The binder covers a surface of helices and loops on a gamma-glutamylcyclotransferase family protein from Comamonadaceae. This surface includes a glutamate-rich stretch, a loop bearing a tryptophan and a tyrosine, and several arginines.

Target sequence: MPEATVRHVFVYGTLRKGERNDIHRLSPAPRFVGTGKVKGLLHLVSWYPGLVLGGEGEVFGEVYEITPELELRLDEIEEVHPEPTNEYFKREITVHVDGRAIECLVYEINPERVEGKAFIASGDWIARH

The starting design is a 65-residue minibinder with four helices: HLLTLEDRAELREKLRDMTIEELRDFLVSPNFEQIKMGIARQRLNELIESGELTPEDVTEILRQQ

The two are predicted to dock like this:
């Protein structure tokens, strides 16, 4: 029996609650699961951030349960589909939320697009000052 | 709900023809649809690359809601 494919997304920048592209402004509405950290470096790309996964840093974000329809809209907003710009790449990572391991989608910045860009030392887009 | 390829091409032409002030008004409009932000980001980045805007200018524009 095919199961409705519910996915999770880890958001760390402008999609976060209260930010310019707050994921709650999209439809169908996401369901907040919790917060977590991933190994990576957060860069100030321009007026928006980019996460490069790996290394010793930690980046703070929010985890949401999303429908396949919402996933498609996120893909379009982040320009990974239907006309990819190669600025962001869609990845899957494990995020721990309240001790649970959750497989999450994430939109990682192309490392070439952040050469020479400043780091966001806190690893937290909202607390970036 | 998703933008067709024709919708995307039309939006790109519309954004190219806007002045900076018109683009500001478009981006802060209460009717702005978030699905358009990818193409809007492309245009904003073109203007930053050309020197017509700074990243700080864009931050200020998008803060206004």
């Amino acid at each position: 029996m095919p199961e409705a494919t519910v996915r999770h997304v880890f958001v760390y920048g402008t999609l976060r609650k209260g930010e310019r592209n707050d994921i709650h402004r999209l439809s169908p509405a996401p369901r907040f699961v919790g917060t977590g950290k991933v190994k990576g470096l957060l860069h100030l790309v321009s007026w928006y951030p980019g996460l490069v996964l790996g290394g010793e840093g930690e980046v703070f974000g929010e985890v949401y349960e999303i429908t396949p329809e919402l996933e498609l809209r996120l893909d379009e907003i982040e320009e990974v589909h239907p006309e990819p710009t190669n600025e962001y790449f869609k990845r899957e990572i494990t995020v721990h939320v309240d001790g649970r391991a959750i497989e999450c989608l994430v939109y990682e910045i192309n490392p070439e697009r952040v050469e020479g860009k400043a780091f966001i030392a806190s690893g937290d887009w909202i607390a970036r000052h | 709900h998703l933008l067709t390829l024709e919708d995307r091409a039309e939006l790109r032409e519309k954004l190219r023809d806007m002045t900076i002030e018109e683009l500001r008004d478009f981006l802060v409009s209460p009717n702005f649809e978030q699905i358009k932000m990818g193409i809007a980001r492309q245009r904003l980045n073109e203007l930053i690359e050309s020197g017509e805007l700074t990243p700080e200018d864009v931050t200020e524009i998008l803060r206004q809601q």

All structures and binding outcomes here come from computational prediction, not from measurement. Each step changes the binder and compares it with the baseline, the best design so far, which is initially the starting design.

## Step 1: R12P, R41E, V58M

Together, R12P, R41E and V58M are expected to reduce affinity greatly. In the baseline, binder R12 forms a salt bridge with target E83, and binder V58 rests on target W47. Binder R41, in helix 3, lies against target W47, Y48 and Y88 while pairing with E78 and E87. The variant has no reliable bound position. Glutamate may be repelled by those acids, and proline may distort helix 1.

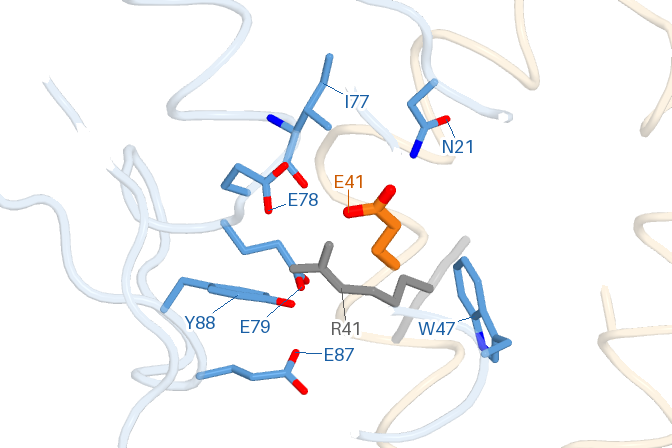
R41E overlaid on the baseline pose near target W47, E78, E87 and Y88, with the old side chain gray, the new one orange and target residues blue. Each close-up shows one of several predicted models, with close polar atoms joined by dashes; only those that persist from model to model count as bonds in the text.

## Step 2: H1I, L2H, L62W

The variant carrying H1I, L2H and L62W ranks far worse. Binder H1 originally grazes target R73, and binder L2 sits against target L72 and R73. In helix 4, L62 contacts target W47 and R20, making a backbone hydrogen bond to the latter. The new complex is too uncertain to interpret, although a polar histidine or bulky tryptophan could upset this packing.

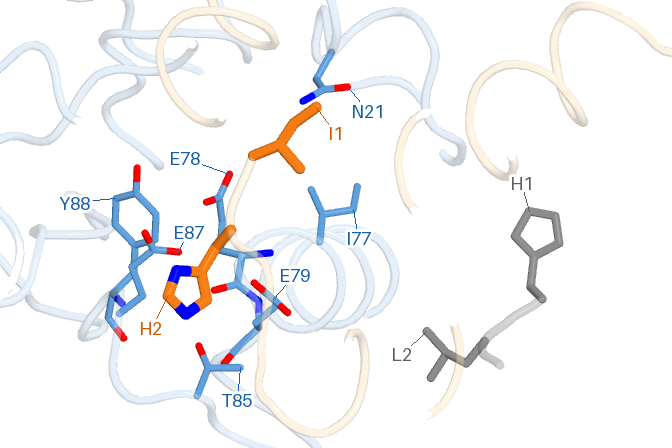
L2H and H1I overlaid on the baseline pose, with target N21, I77, E78 and E79 among the residues drawn.

## Step 3: I35D, I39M, R41L

Combining I35D, I39M and R41L in helix 3 is predicted to be strongly deleterious. Binder I35 lies against target R73 and E76 in the baseline, while binder I39 brushes target E79. No dependable pose emerges for the variant. Aspartate would put negative charge beside target E76, and leucine cannot replace the salt bridges of binder R41.

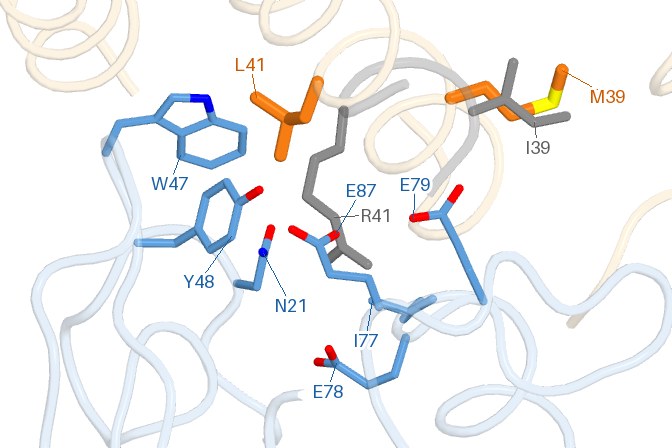
R41L and I39M superimposed on the baseline pose, with target W47, Y48, E78, E79 and E87.

## Step 4: M37I, R41Y

With M37I and R41Y, predicted binding is sharply reduced. Binder M37 normally touches target N21, but the variant cannot be placed with confidence. Tyrosine might seem suited to the aromatic target residues around binder position 41, yet it offers no positive charge to the nearby glutamates. The branched isoleucine may also contribute.

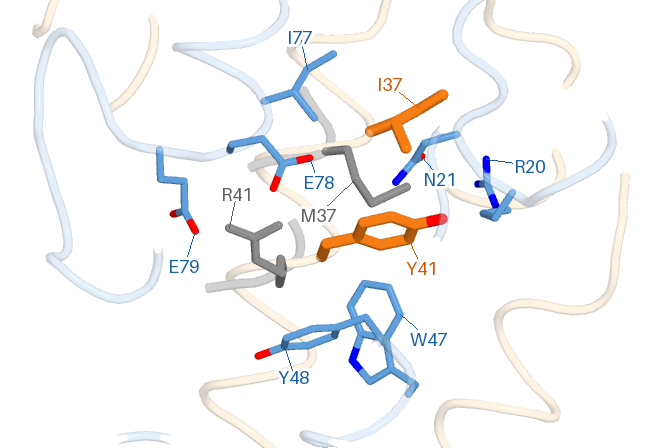
R41Y and M37I laid onto the baseline pose, with target R20, N21, W47 and Y48.

## Step 5: L27F, F32W, T59N

The changes L27F, F32W and T59N are expected to hurt considerably. Binder L27, in helix 2, makes a backbone hydrogen bond to target R20, while binder F32 and T59 only skim target R20 and W47, respectively. These contacts do not explain why the variant lacks a convincing pose. The larger rings may disturb the binder's own packing.

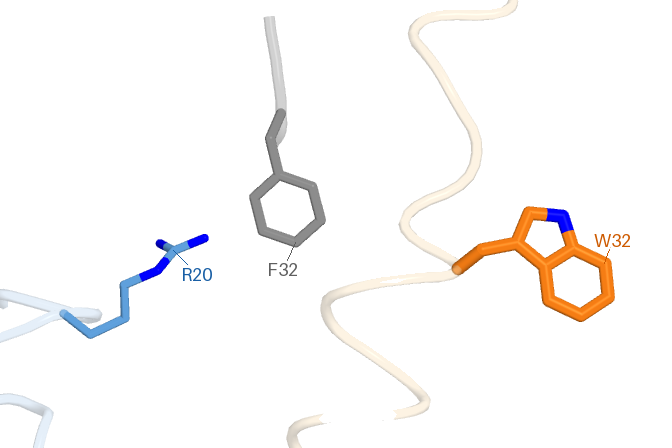
F32W overlaid on the baseline pose, with target R20.

## Step 6: L3R, R41H

Pairing L3R with R41H ranks far worse. Binder L3, in the opening loop, leans on target E76 in the baseline; the variant's contacts are uncertain. Histidine is shorter than arginine and mostly uncharged at neutral pH, so it probably cannot sustain the salt bridges. The replacements of binder R41 so far all point to a preference for arginine, though each comes with other changes.

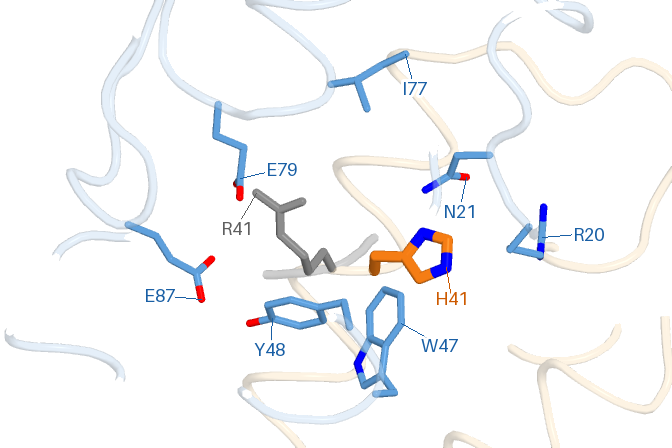
R41H superimposed on the baseline pose, with target W47, Y48, E79 and E87.

## Step 7: Q42R, L47V, P55I

Introducing Q42R, L47V and P55I is expected to enhance affinity, and all three enter the baseline. At binder position 42, a hydrogen bond to target E79 gives way to salt bridges with E79 and E87 and contact with T85, despite the like charge of target R113 nearby. In helix 4, I55 settles against target S46, which proline only grazes. Binder position 47 makes no lasting target contact with either side chain. Charge pairing and added packing are both plausible causes.

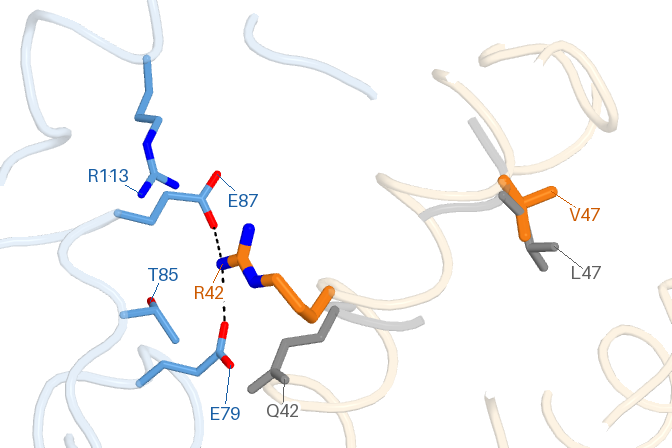
Q42R and L47V, with target E79, T85, E87 and R113.

## Step 8: E6R, D57E

Predicted binding is greatly improved by E6R and D57E, and both are carried forward. Neither position, in helices 1 and 4 respectively, steadily touches the target before or after, although binder I55 gains contact with target W47. Direct contacts therefore explain little. A less negative binder may suit this acidic surface, or the changes may subtly reposition the helices.

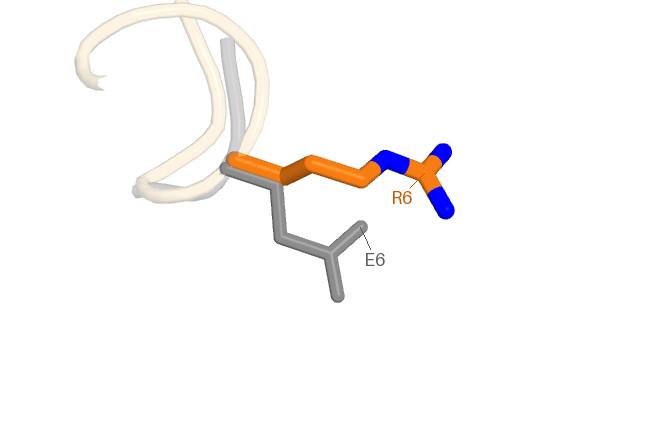
E6R, with no target residue close enough to be drawn.

## Step 9: I35L, I55P

Against the new baseline, I35L with I55P ranks far worse. Binder L35 keeps the contact with target R73 but trades E76 for I77. Restoring proline at binder position 55 leaves only glancing contact with target S46 and W47, while binder Q65 gains a hydrogen bond to target R20. Poorer packing at either changed position could be responsible.

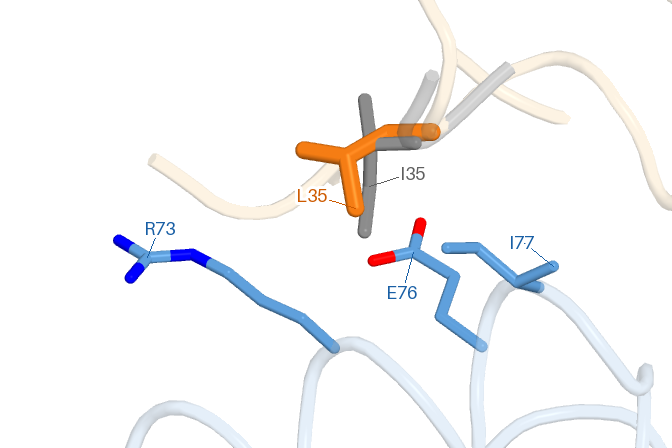
I35L, with target R73, E76 and I77.

## Step 10: I35Y, G38Y

The two tyrosines of I35Y and G38Y are predicted to be highly deleterious. Binder G38 lies one helical turn from I35 and lightly touches target E76, I77 and E79. The variant has no trustworthy pose. Since even glycine reaches the target here, large rings probably leave helix 3 too little room.

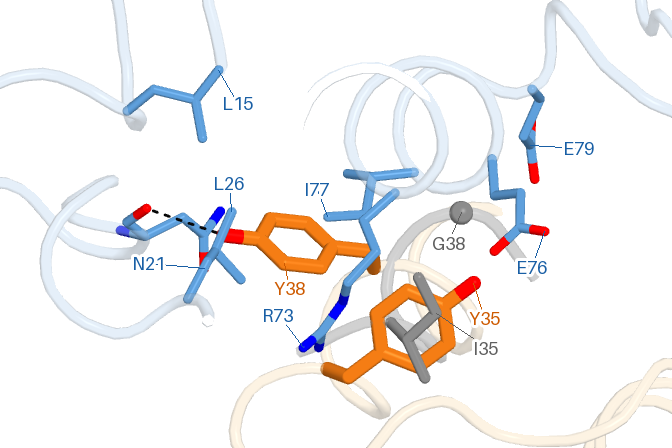
G38Y and I35Y, with target residues including R73, E76, I77 and E79.

## Step 11: L3K, L5R, L27Q

Making L3K, L5R and L27Q is expected to reduce affinity substantially. In the baseline, binder L3 contacts target E76, binder L5 covers target P82 and E83, and binder L27 makes its backbone hydrogen bond to target R20. No clear binding arrangement survives. Positive charge near glutamates is evidently no guarantee of a gain, perhaps because these leucines supply nonpolar packing for the interface or the fold.

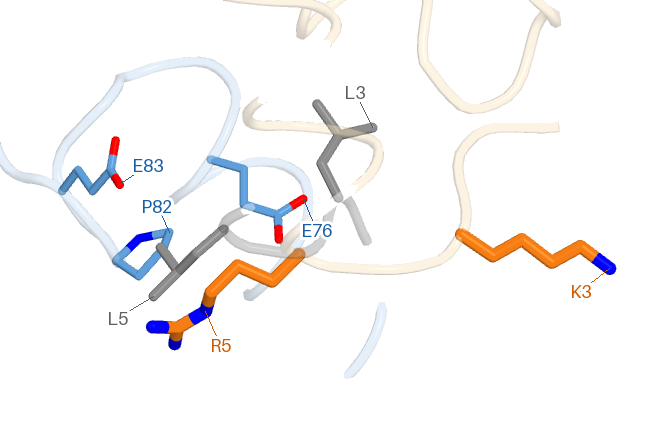
L5R and L3K, with target E76, P82 and E83.

## Step 12: D7E, I55P

D7E and I55P together are expected to hurt markedly. Binder position 7, in helix 1, has no persistent target contact in either form. Proline again loosens the fit against target S46 and W47, and binder Q65 loses its packing against target R20. A less snug helix 4 is the likelier explanation, though D7E cannot be excluded.

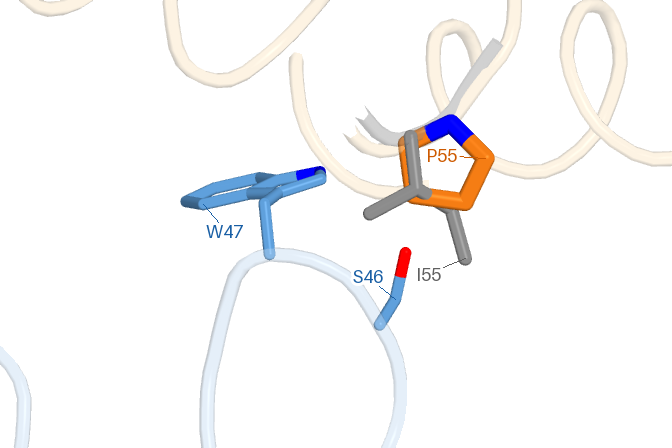
I55P, with target S46 and W47.

## Step 13: D7E, I35L

The combination of D7E and I35L ranks worse. Binder E7 again has no stable target partner, while binder L35 retains target R73 but loses E76. The unchanged binder I55 also loses its packing against target W47. Leucine and isoleucine are equal in size, so their different branching may matter, but the two changes are not separated here.

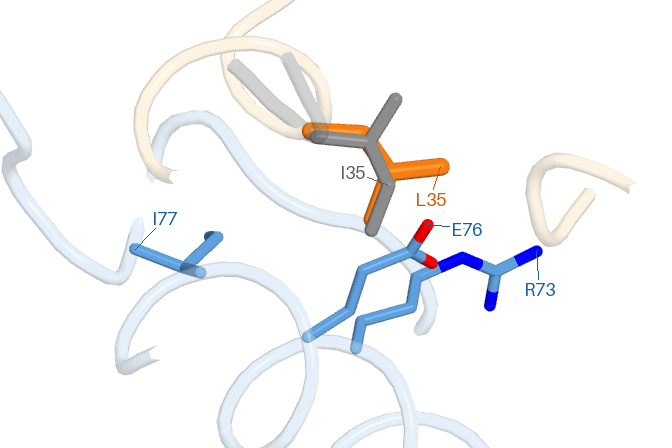
I35L beside target R73, E76 and I77.

## Step 14: D7E, E33D, I55P

With D7E, E33D and I55P, predicted binding is much reduced. Neither binder position 7 nor loop position 33 steadily engages the target, and binder P55 scarcely reaches target S46 and W47. Elsewhere, binder I35 gains contact with target I77, while binder L3 and R8 lose packing against target E76 and E83, respectively. This suggests a small shift across the interface.

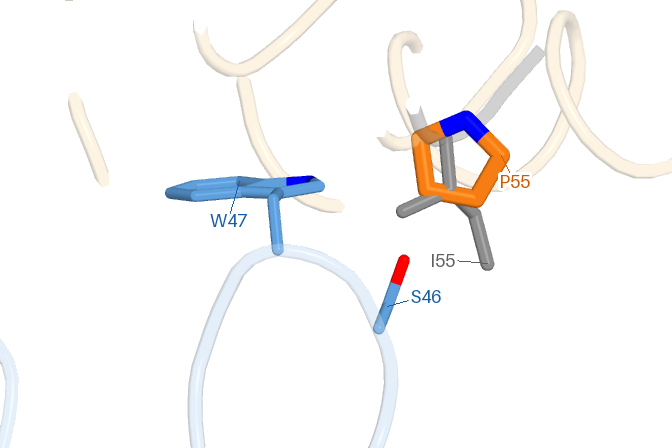
I55P beside target S46 and W47.

## Step 15: I20V, I55P

I20V combined with I55P is predicted to be strongly deleterious. Binder position 20, in helix 2, makes no sustained target contact before or after. This time binder P55 does rest against target S46, but packing with W47 is missing. Large setbacks accompany this proline with several different partners, which suggests that isoleucine matters, possibly through its reach to target W47.

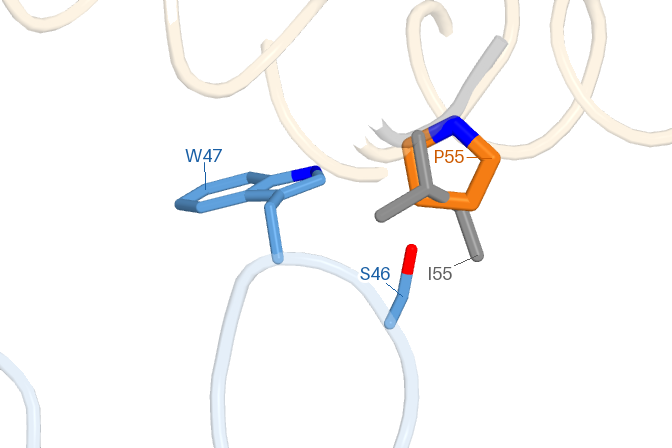
The I55P change, drawn with target S46 and W47.

## Step 16: L2I, R8I, I48S

The variant with L2I, R8I and I48S ranks far worse. In the baseline, binder R8 pairs with target E76 and E83 and lies against P82. Binder L2 contacts target L72 and R73, and binder I48 grazes target S46 and W47. The variant cannot be positioned reliably. Losing the salt bridges from helix 1 is a plausible cause, though the other changes may contribute.

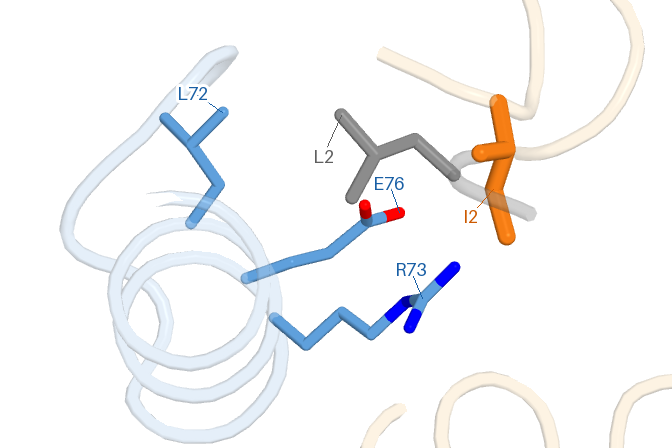
L2I overlaid on the baseline pose, with target L72, R73 and E76.

## The resulting design

The best design comes from step 8. It carries E6R, Q42R, L47V, P55I and D57E, ranks far better than the start, and has a confidently predicted interface.

Final sequence: HLLTLRDRAELREKLRDMTIEELRDFLVSPNFEQIKMGIARRRLNEVIESGELTIEEVTEILRQQ

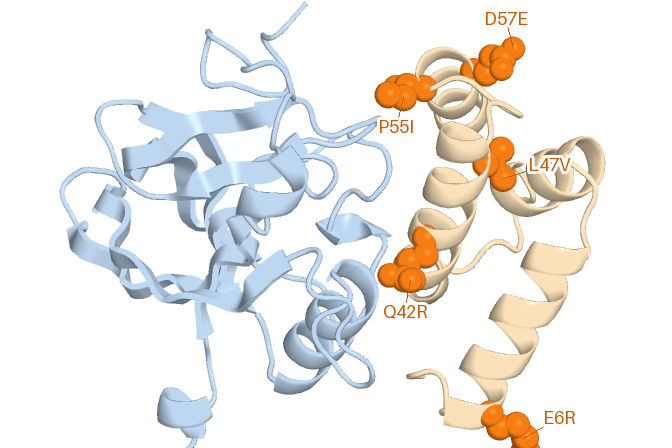
The final complex, with the target pale blue, the binder pale orange and side chains that differ from the start as orange spheres.

The predictions favor arginines facing the target's acidic stretch. Binder R8 pairs with target E76 and E83, and binder R12 with target E83. In the final model, binder R41 pairs with target E78 and E79, hydrogen bonds to the backbone of I77, and lies against W47, Y48 and Y88. Binder R42 rests on target E79 and T85 without its earlier salt bridges.

Around target W47, the models favor nonpolar side chains, supplied by binder M37, L44, I55, V58 and L62. Binder L2, L3, L5 and I35 add packing along the target surface from L72 to E83. Hydrogen bonds complete the interface, linking binder Q34 to target R20 and N21, binder N45 to target Y48, and binder L27 and L62, through backbone bonds, to target R20.

The predictions disfavor variants that replace binder R8 or R41, restore proline at 55, crowd positions 35 and 38 with rings, or make the interface leucines polar. Because every step combines changes, these preferences remain inferences about individual positions.